# Design review: a minibinder against an Actinocatenispora N-acetyltransferase domain-containing protein

Target sequence: MISVRPVPPDDAALTTLGVADPPPWALCLLAERDGTAVGCCVLTGAPPGPPGVVELVRIDTLVVLPGVAGAERALLTAAERFAARLGASAVLLAEYRPGIEVAGYRPTDDGYRKPLPQR

Starting binder sequence: MKKKKKKKKKKKKKKLKKKFKKLAKKLMDIFLYIYENGDDDEKRELAFRIFRFLFELAEKFEEILEK

Nothing here was measured: every structure and outcome was a computed prediction.

## The target's Trp25, Phe82 and Leu86

The R52A+L54V mutations compromised predicted affinity relative to the starting binder, which remained the working design. Binder Arg52 had hydrogen-bonded to the backbone of target Gly52 and Leu86, and binder Leu54 had rested against target Trp25. Both side chains were shortened, plausibly giving up these contacts, but the candidate could not be placed reliably.

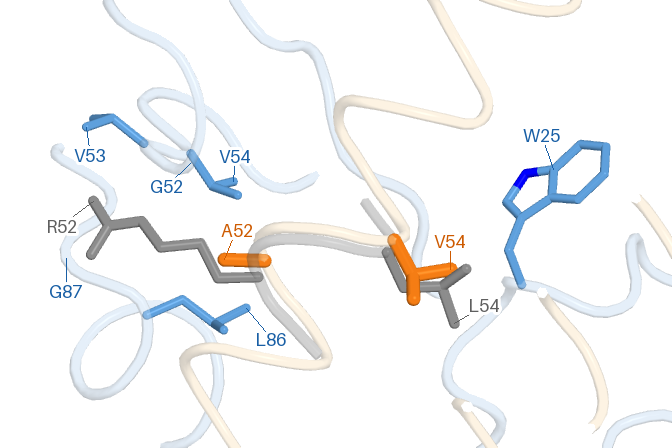
R52A+L54V near target Trp25, Gly52 and Leu86, with old side chains gray, new ones orange and target residues blue. In every panel, a dashed line is a polar contact in that particular model; the discussion ignores those that don't recur across predictions.

Y35F+R52Y+E62V appeared to impair modelled binding. Binder Tyr35 had touched target Pro6 and Phe82, and binder Glu62 had touched target Trp25. No dependable arrangement emerged. Losing the hydrogen bonds of binder Arg52 was again a possible cause, though not an isolated one.

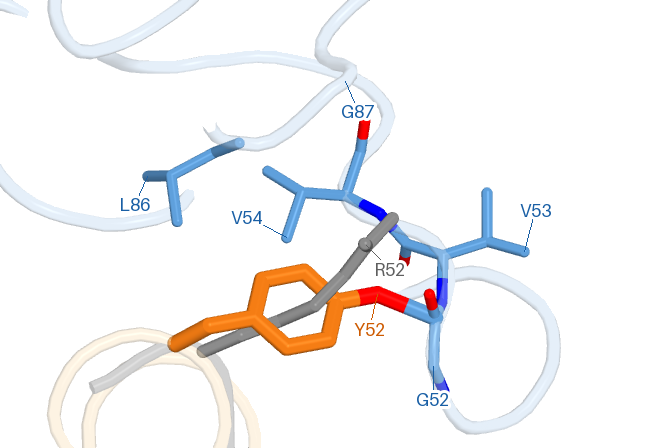
R52Y beside target Gly52, Val54 and Leu86.

Once Y35I+F51Y was present, the binder's predicted hold loosened. The mutations removed the ring facing target Pro6 and Phe82 and added a hydroxyl where binder Phe51 had met target Leu27 and Leu86. Either might suit these nonpolar surfaces poorly, but the new geometry was uncertain.

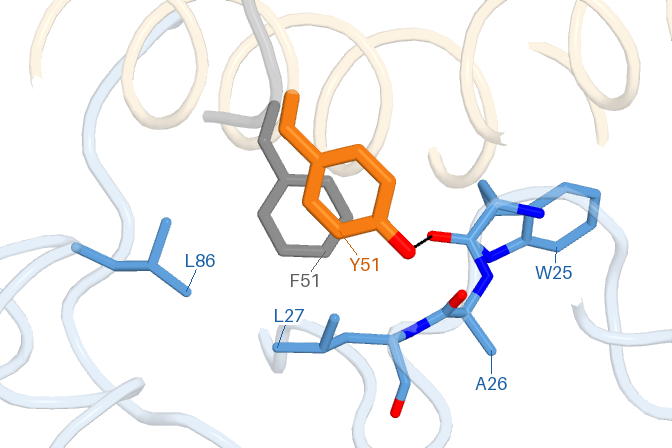
F51Y near target Trp25, Leu27 and Leu86.

With F20Y+A24L+Y35F in place, the binder was predicted to underperform the working design. Binder Phe20 and Ala24 had both lain against target Trp25, with the alanine also meeting target Pro24. Leucine may have crowded that spot, although the model gave no trustworthy placement.

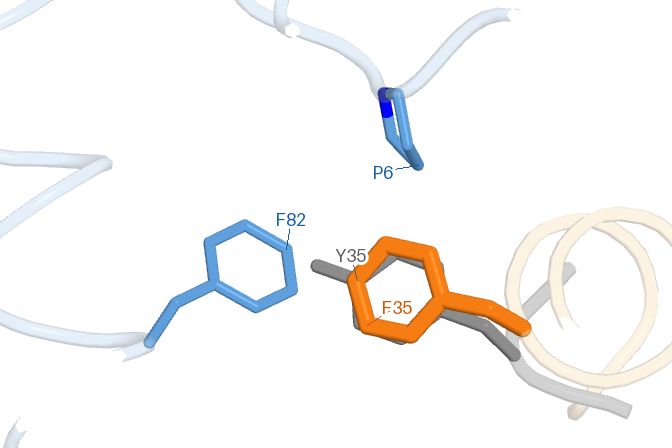
Y35F beside target Pro6 and Phe82.

Put simply, F31M+L54F made the modelled binder stick less tightly. Binder position 31 lost the ring that had met target Leu27, while position 54, previously against target Trp25, gained one. The complex was too uncertain to interpret, but keeping both positions hydrophobic was evidently not enough.

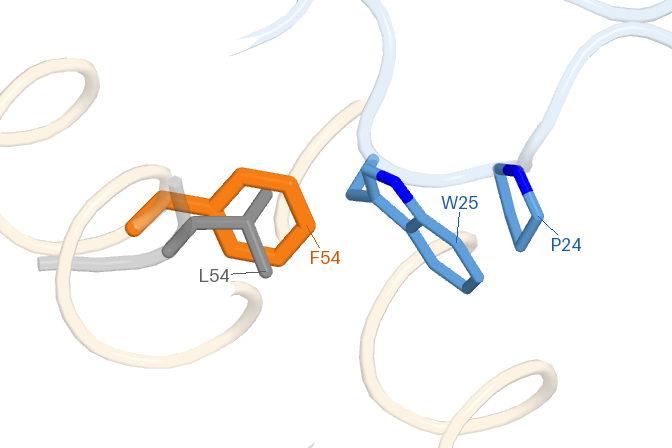
L54F beside target Pro24 and Trp25.

The K25E+F48Y+F51G mutations roughly spared predicted affinity and were not kept. Binder Glu25 still met target Pro24, and binder Tyr48 preserved the packing against target Phe82 and Arg85. Binder Gly51 lost target Leu27 and only grazed Leu86, suggesting that the ring at 51 was dispensable unless the other mutations compensated.

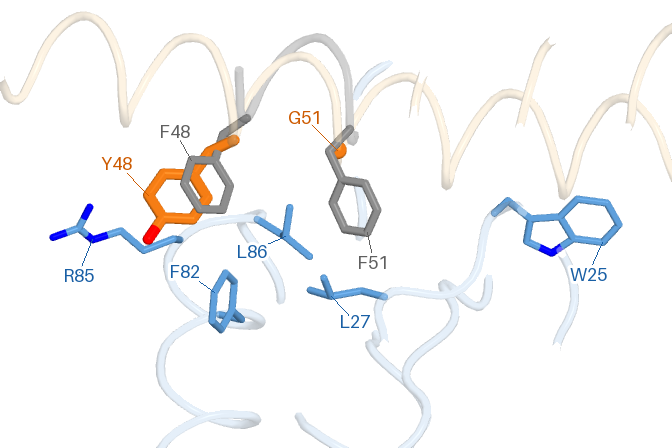
F48Y+F51G near target Leu27, Phe82, Arg85 and Leu86.

## The target's Pro24 loop and Arg85 helix

M28N+E56I appeared to improve predicted binding greatly, and this candidate became the working design. Binder Met28 had lain against target Pro9 and Trp25; asparagine kept the proline contact and hydrogen-bonded to the backbone of target Pro24 and Ala26. Its short amide can both donate and accept hydrogen bonds, which suits an exposed loop backbone.

Binder Ile56 kept the glutamate's contact with target Gly52 and added the nonpolar Val54. Binder Phe51 also exchanged target Leu86 for Trp25 and Ala26. Both mutations plausibly helped, but neither was tested alone.

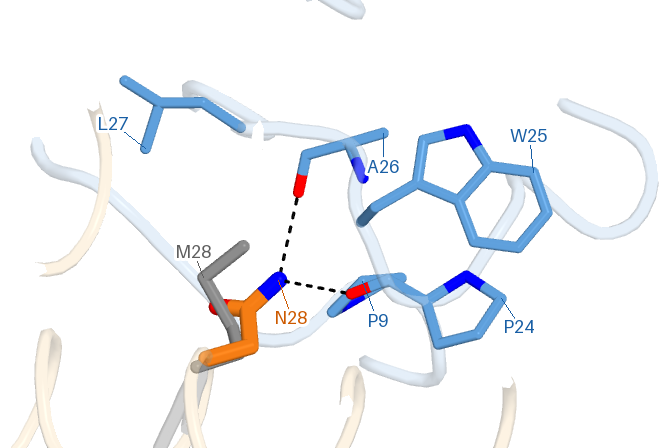
M28N among target Pro9, Pro24, Trp25 and Ala26.

With E45Q+F48G present, the computed hold loosened sharply. Binder Glu45 had formed a salt bridge with target Arg85, and binder Phe48 had covered target Phe82, Arg85 and Leu86. Charge and ring went together, glycine may also have destabilized the helix, and no reliable complex remained.

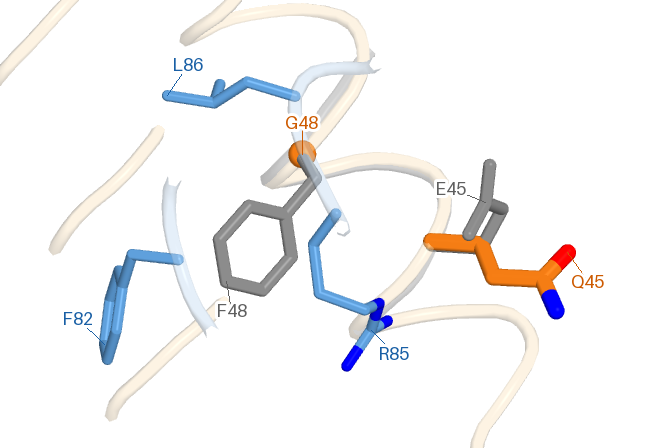
E45Q+F48G laid onto the earlier design's pose, near target Phe82, Arg85 and Leu86.

Carrying F20W+N28E+R44M, the binder fell far below the working design in the predictions, and its placement became uncertain. Glutamate at binder position 28 could not donate a side-chain hydrogen bond to the target's backbone, a plausible cost. However, the candidate also enlarged the ring beside target Trp25 and replaced binder Arg44, which had brushed target Arg85.

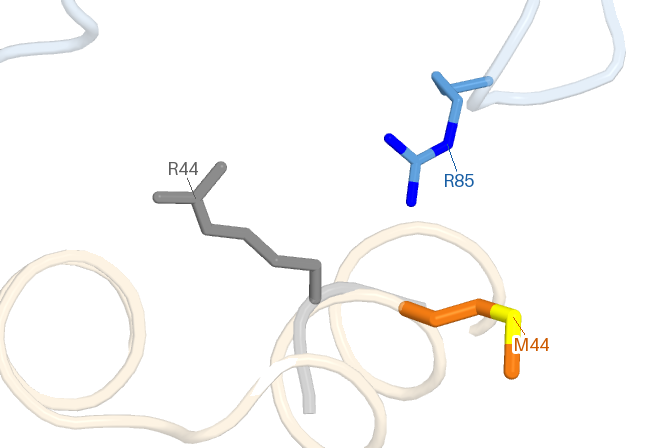
R44M laid onto the earlier design's pose, beside target Arg85.

In short, F31R+Y35F+E59R made the binder stick far less tightly in the model. Binder Phe31 had contacted target Pro6 and Leu27, a nonpolar patch probably ill suited to a charge. Binder Tyr35 lost its hydroxyl, and binder Glu59, only skimming target Ala46 and Pro47, reversed its charge. Without a credible complex, the cause stayed open.

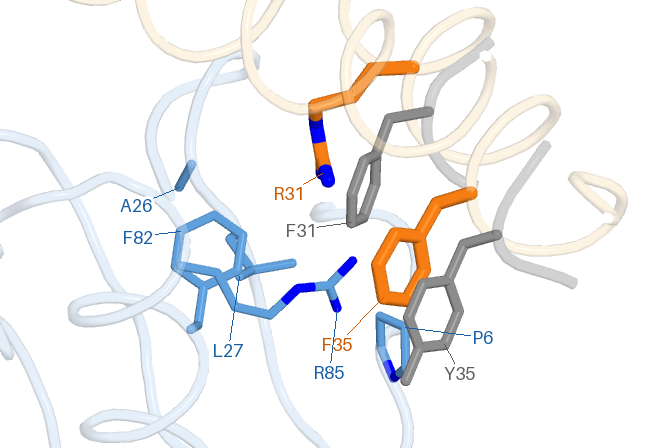
F31R+Y35F near target Pro6, Leu27 and Phe82.

The E36F+F48S mutations severely compromised predicted affinity. Binder position 36 went from grazing target Pro6 to packing against it and Arg5, but binder Ser48 kept only target Arg85, losing Phe82 and Leu86. Binder Tyr35 also left target Phe82. These losses probably outweighed the new contacts.

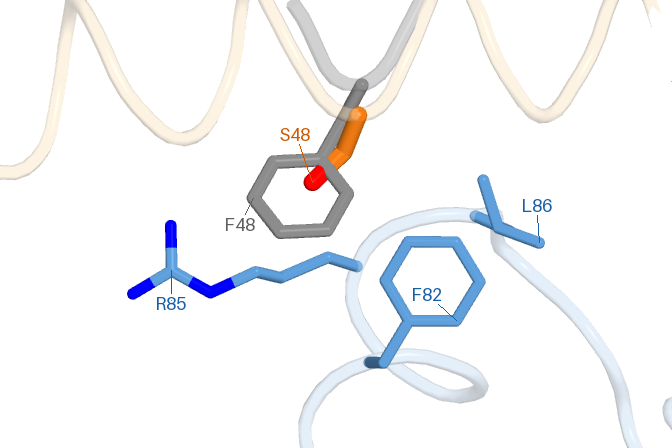
F48S beside target Phe82, Arg85 and Leu86.

## The target's Pro6–Pro8 and Gly52–Val54 segments

L32I+E59D appeared to have little effect on modelled binding and was not carried forward. Binder Ile32 kept target Val7 and Pro8 but lost Pro6, while binder Asp59 remained marginal, near target Pro47. Both sites seemed to tolerate these conservative changes.

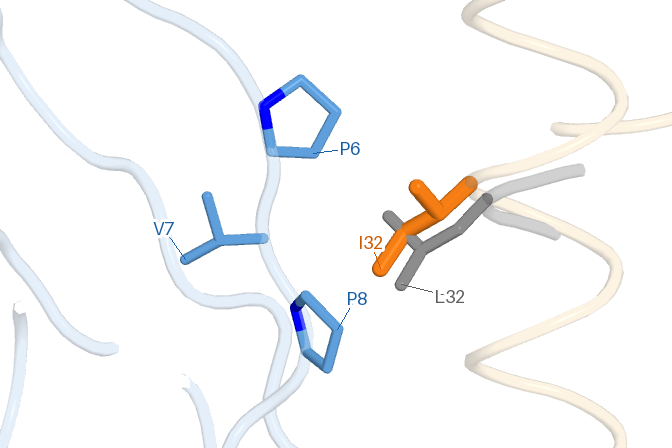
L32I alongside target Pro6, Val7 and Pro8.

When K21R+I56L was present, the predicted hold stayed about the same, and the working design was unchanged. Binder Arg21 met target Pro24 as lysine had, and binder Leu56 retained target Gly52 and Val54. Either branched hydrophobic residue seemed adequate at 56.

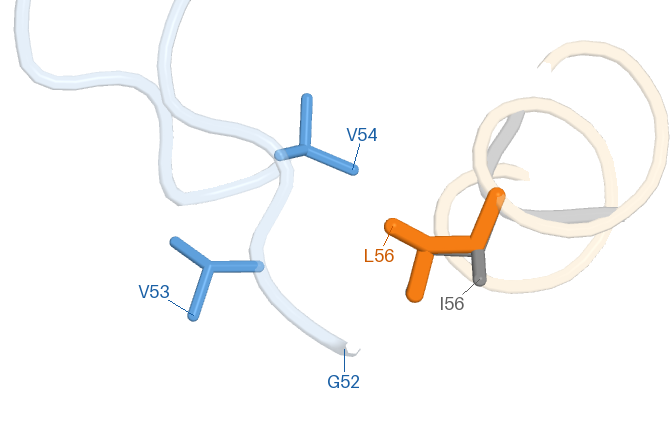
I56L alongside target Gly52, Val53 and Val54.

With L32V+F48R in place, the binder was computed to underperform the working design by a wide margin. Binder Val32 preserved the contacts with target Pro6, Val7 and Pro8. Binder Arg48 lost target Phe82 and Leu86 and brought a positive charge close to target Arg85, making it the likelier cause.

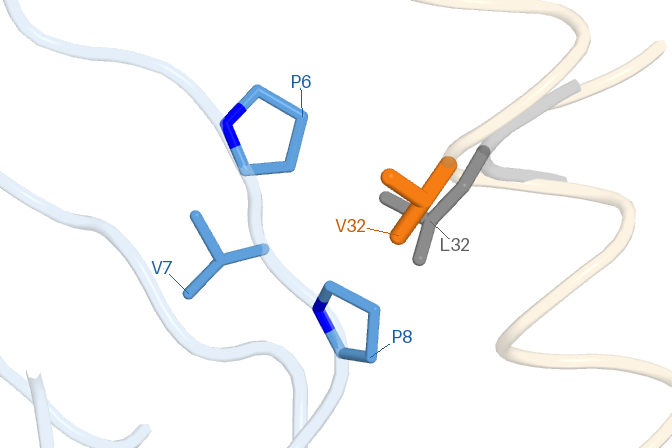
L32V alongside target Pro6, Val7 and Pro8.

## Around the target's Trp25 and Pro47

Put simply, A24V+R44L made the predicted binding much weaker. Binder Val24 still met target Pro24 and Trp25, and binder Leu44 brushed target Arg85 as arginine had, so the contacts did not explain the drop. Valine's extra bulk and lower helix propensity were possible factors.

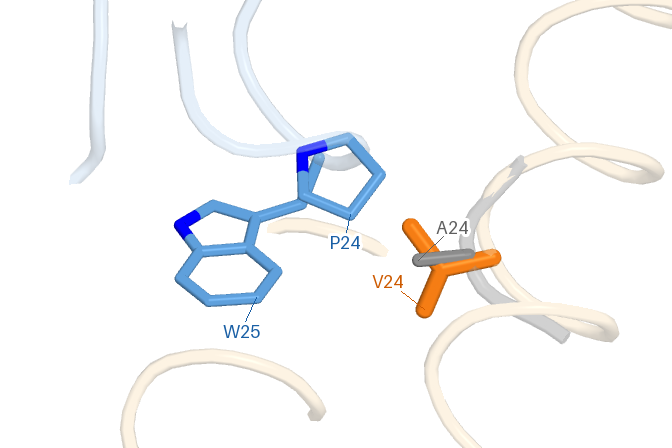
A24V beside target Pro24 and Trp25.

The F20Y+E59D mutations compromised computed affinity. Binder Tyr20 stayed against target Trp25, and binder position 59 shifted its glancing contact from target Ala46 and Pro47 to Pro8, which explained little. Since E59D had been tolerated alongside L32I, suspicion fell on the new hydroxyl at 20.

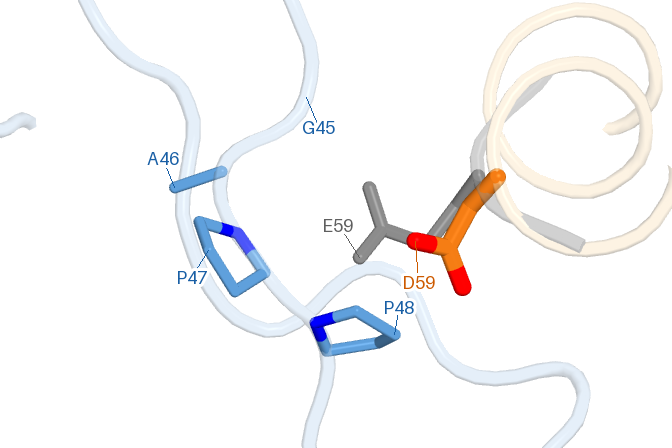
E59D near target Ala46, Pro47 and Pro48.

K2S+E36N+E62L appeared to improve predicted binding and was adopted into the working design. Binder position 2 had no stable contact before or after, position 36 gave up a slight touch on target Pro6, and position 62 still only grazed target Trp25. Binder Phe61 newly packed against that tryptophan, perhaps an indirect benefit, though no single mutation could be credited.

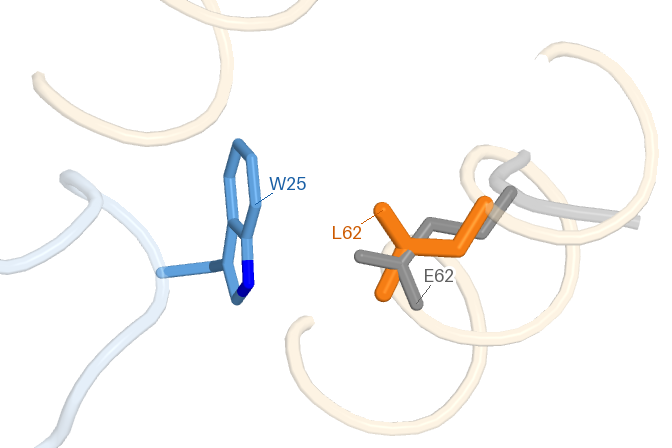
E62L beside target Trp25.

With K8F+F51L+F61V present, the expected hold was essentially unchanged, and the mutations were not kept. Binder position 8 stayed out of the interface, and binder Val61 lost target Trp25. Binder Leu51 kept target Leu27 and traded Trp25 and Ala26 for Leu86. Gains elsewhere, including a hydrogen bond from binder Glu59 to the backbone of target Ala46, may have offset the losses.

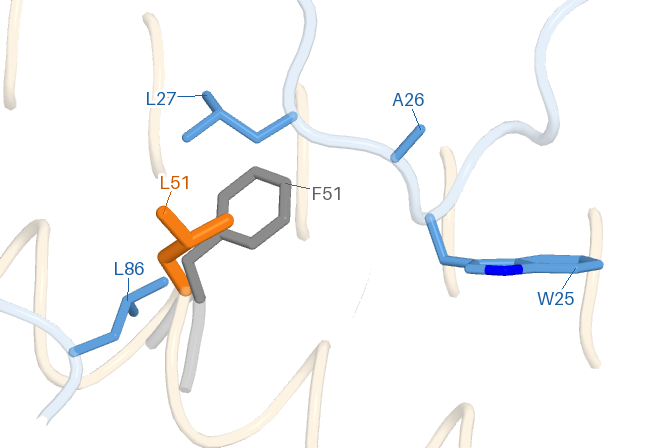
F51L among target Trp25, Ala26, Leu27 and Leu86.

## The whole interface

The best design carried K2S+M28N+E36N+E56I+E62L. Its interface was modelled with confidence, and it was predicted to bind far better than the start.

Final binder sequence: MSKKKKKKKKKKKKKLKKKFKKLAKKLNDIFLYIYNNGDDDEKRELAFRIFRFLFILAEKFLEILEK

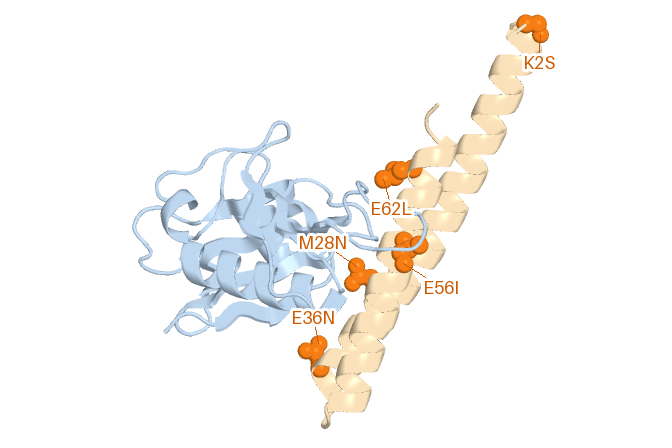
The final complex, with the target pale blue, the binder pale orange and side chains that differ from the start as orange spheres.

The predictions favored a largely hydrophobic face on two binder helices, with a few well-placed polar groups. The largest gain paired binder Asn28, bonded to the backbone of target Pro24 and Ala26, with binder Ile56 against target Gly52 and Val54; leucine also served at 56. They favored an aromatic ring at binder position 48, over target Phe82 and Arg85: tyrosine was tolerated, whereas every candidate with glycine, serine or arginine there fared far worse.

The best design also retained binder Phe20 and the small Ala24 against target Trp25, binder Phe31 and Tyr35 around target Pro6, binder Glu45 opposite target Arg85, and binder Arg52 and Leu54. Candidates altering these all lost ground, though always with other mutations present. Binder positions 32, 51 and 59 allowed some latitude. The predictions argued against positive charge at binder positions 31 and 48, an acid at 28, and added bulk at 20 or 24.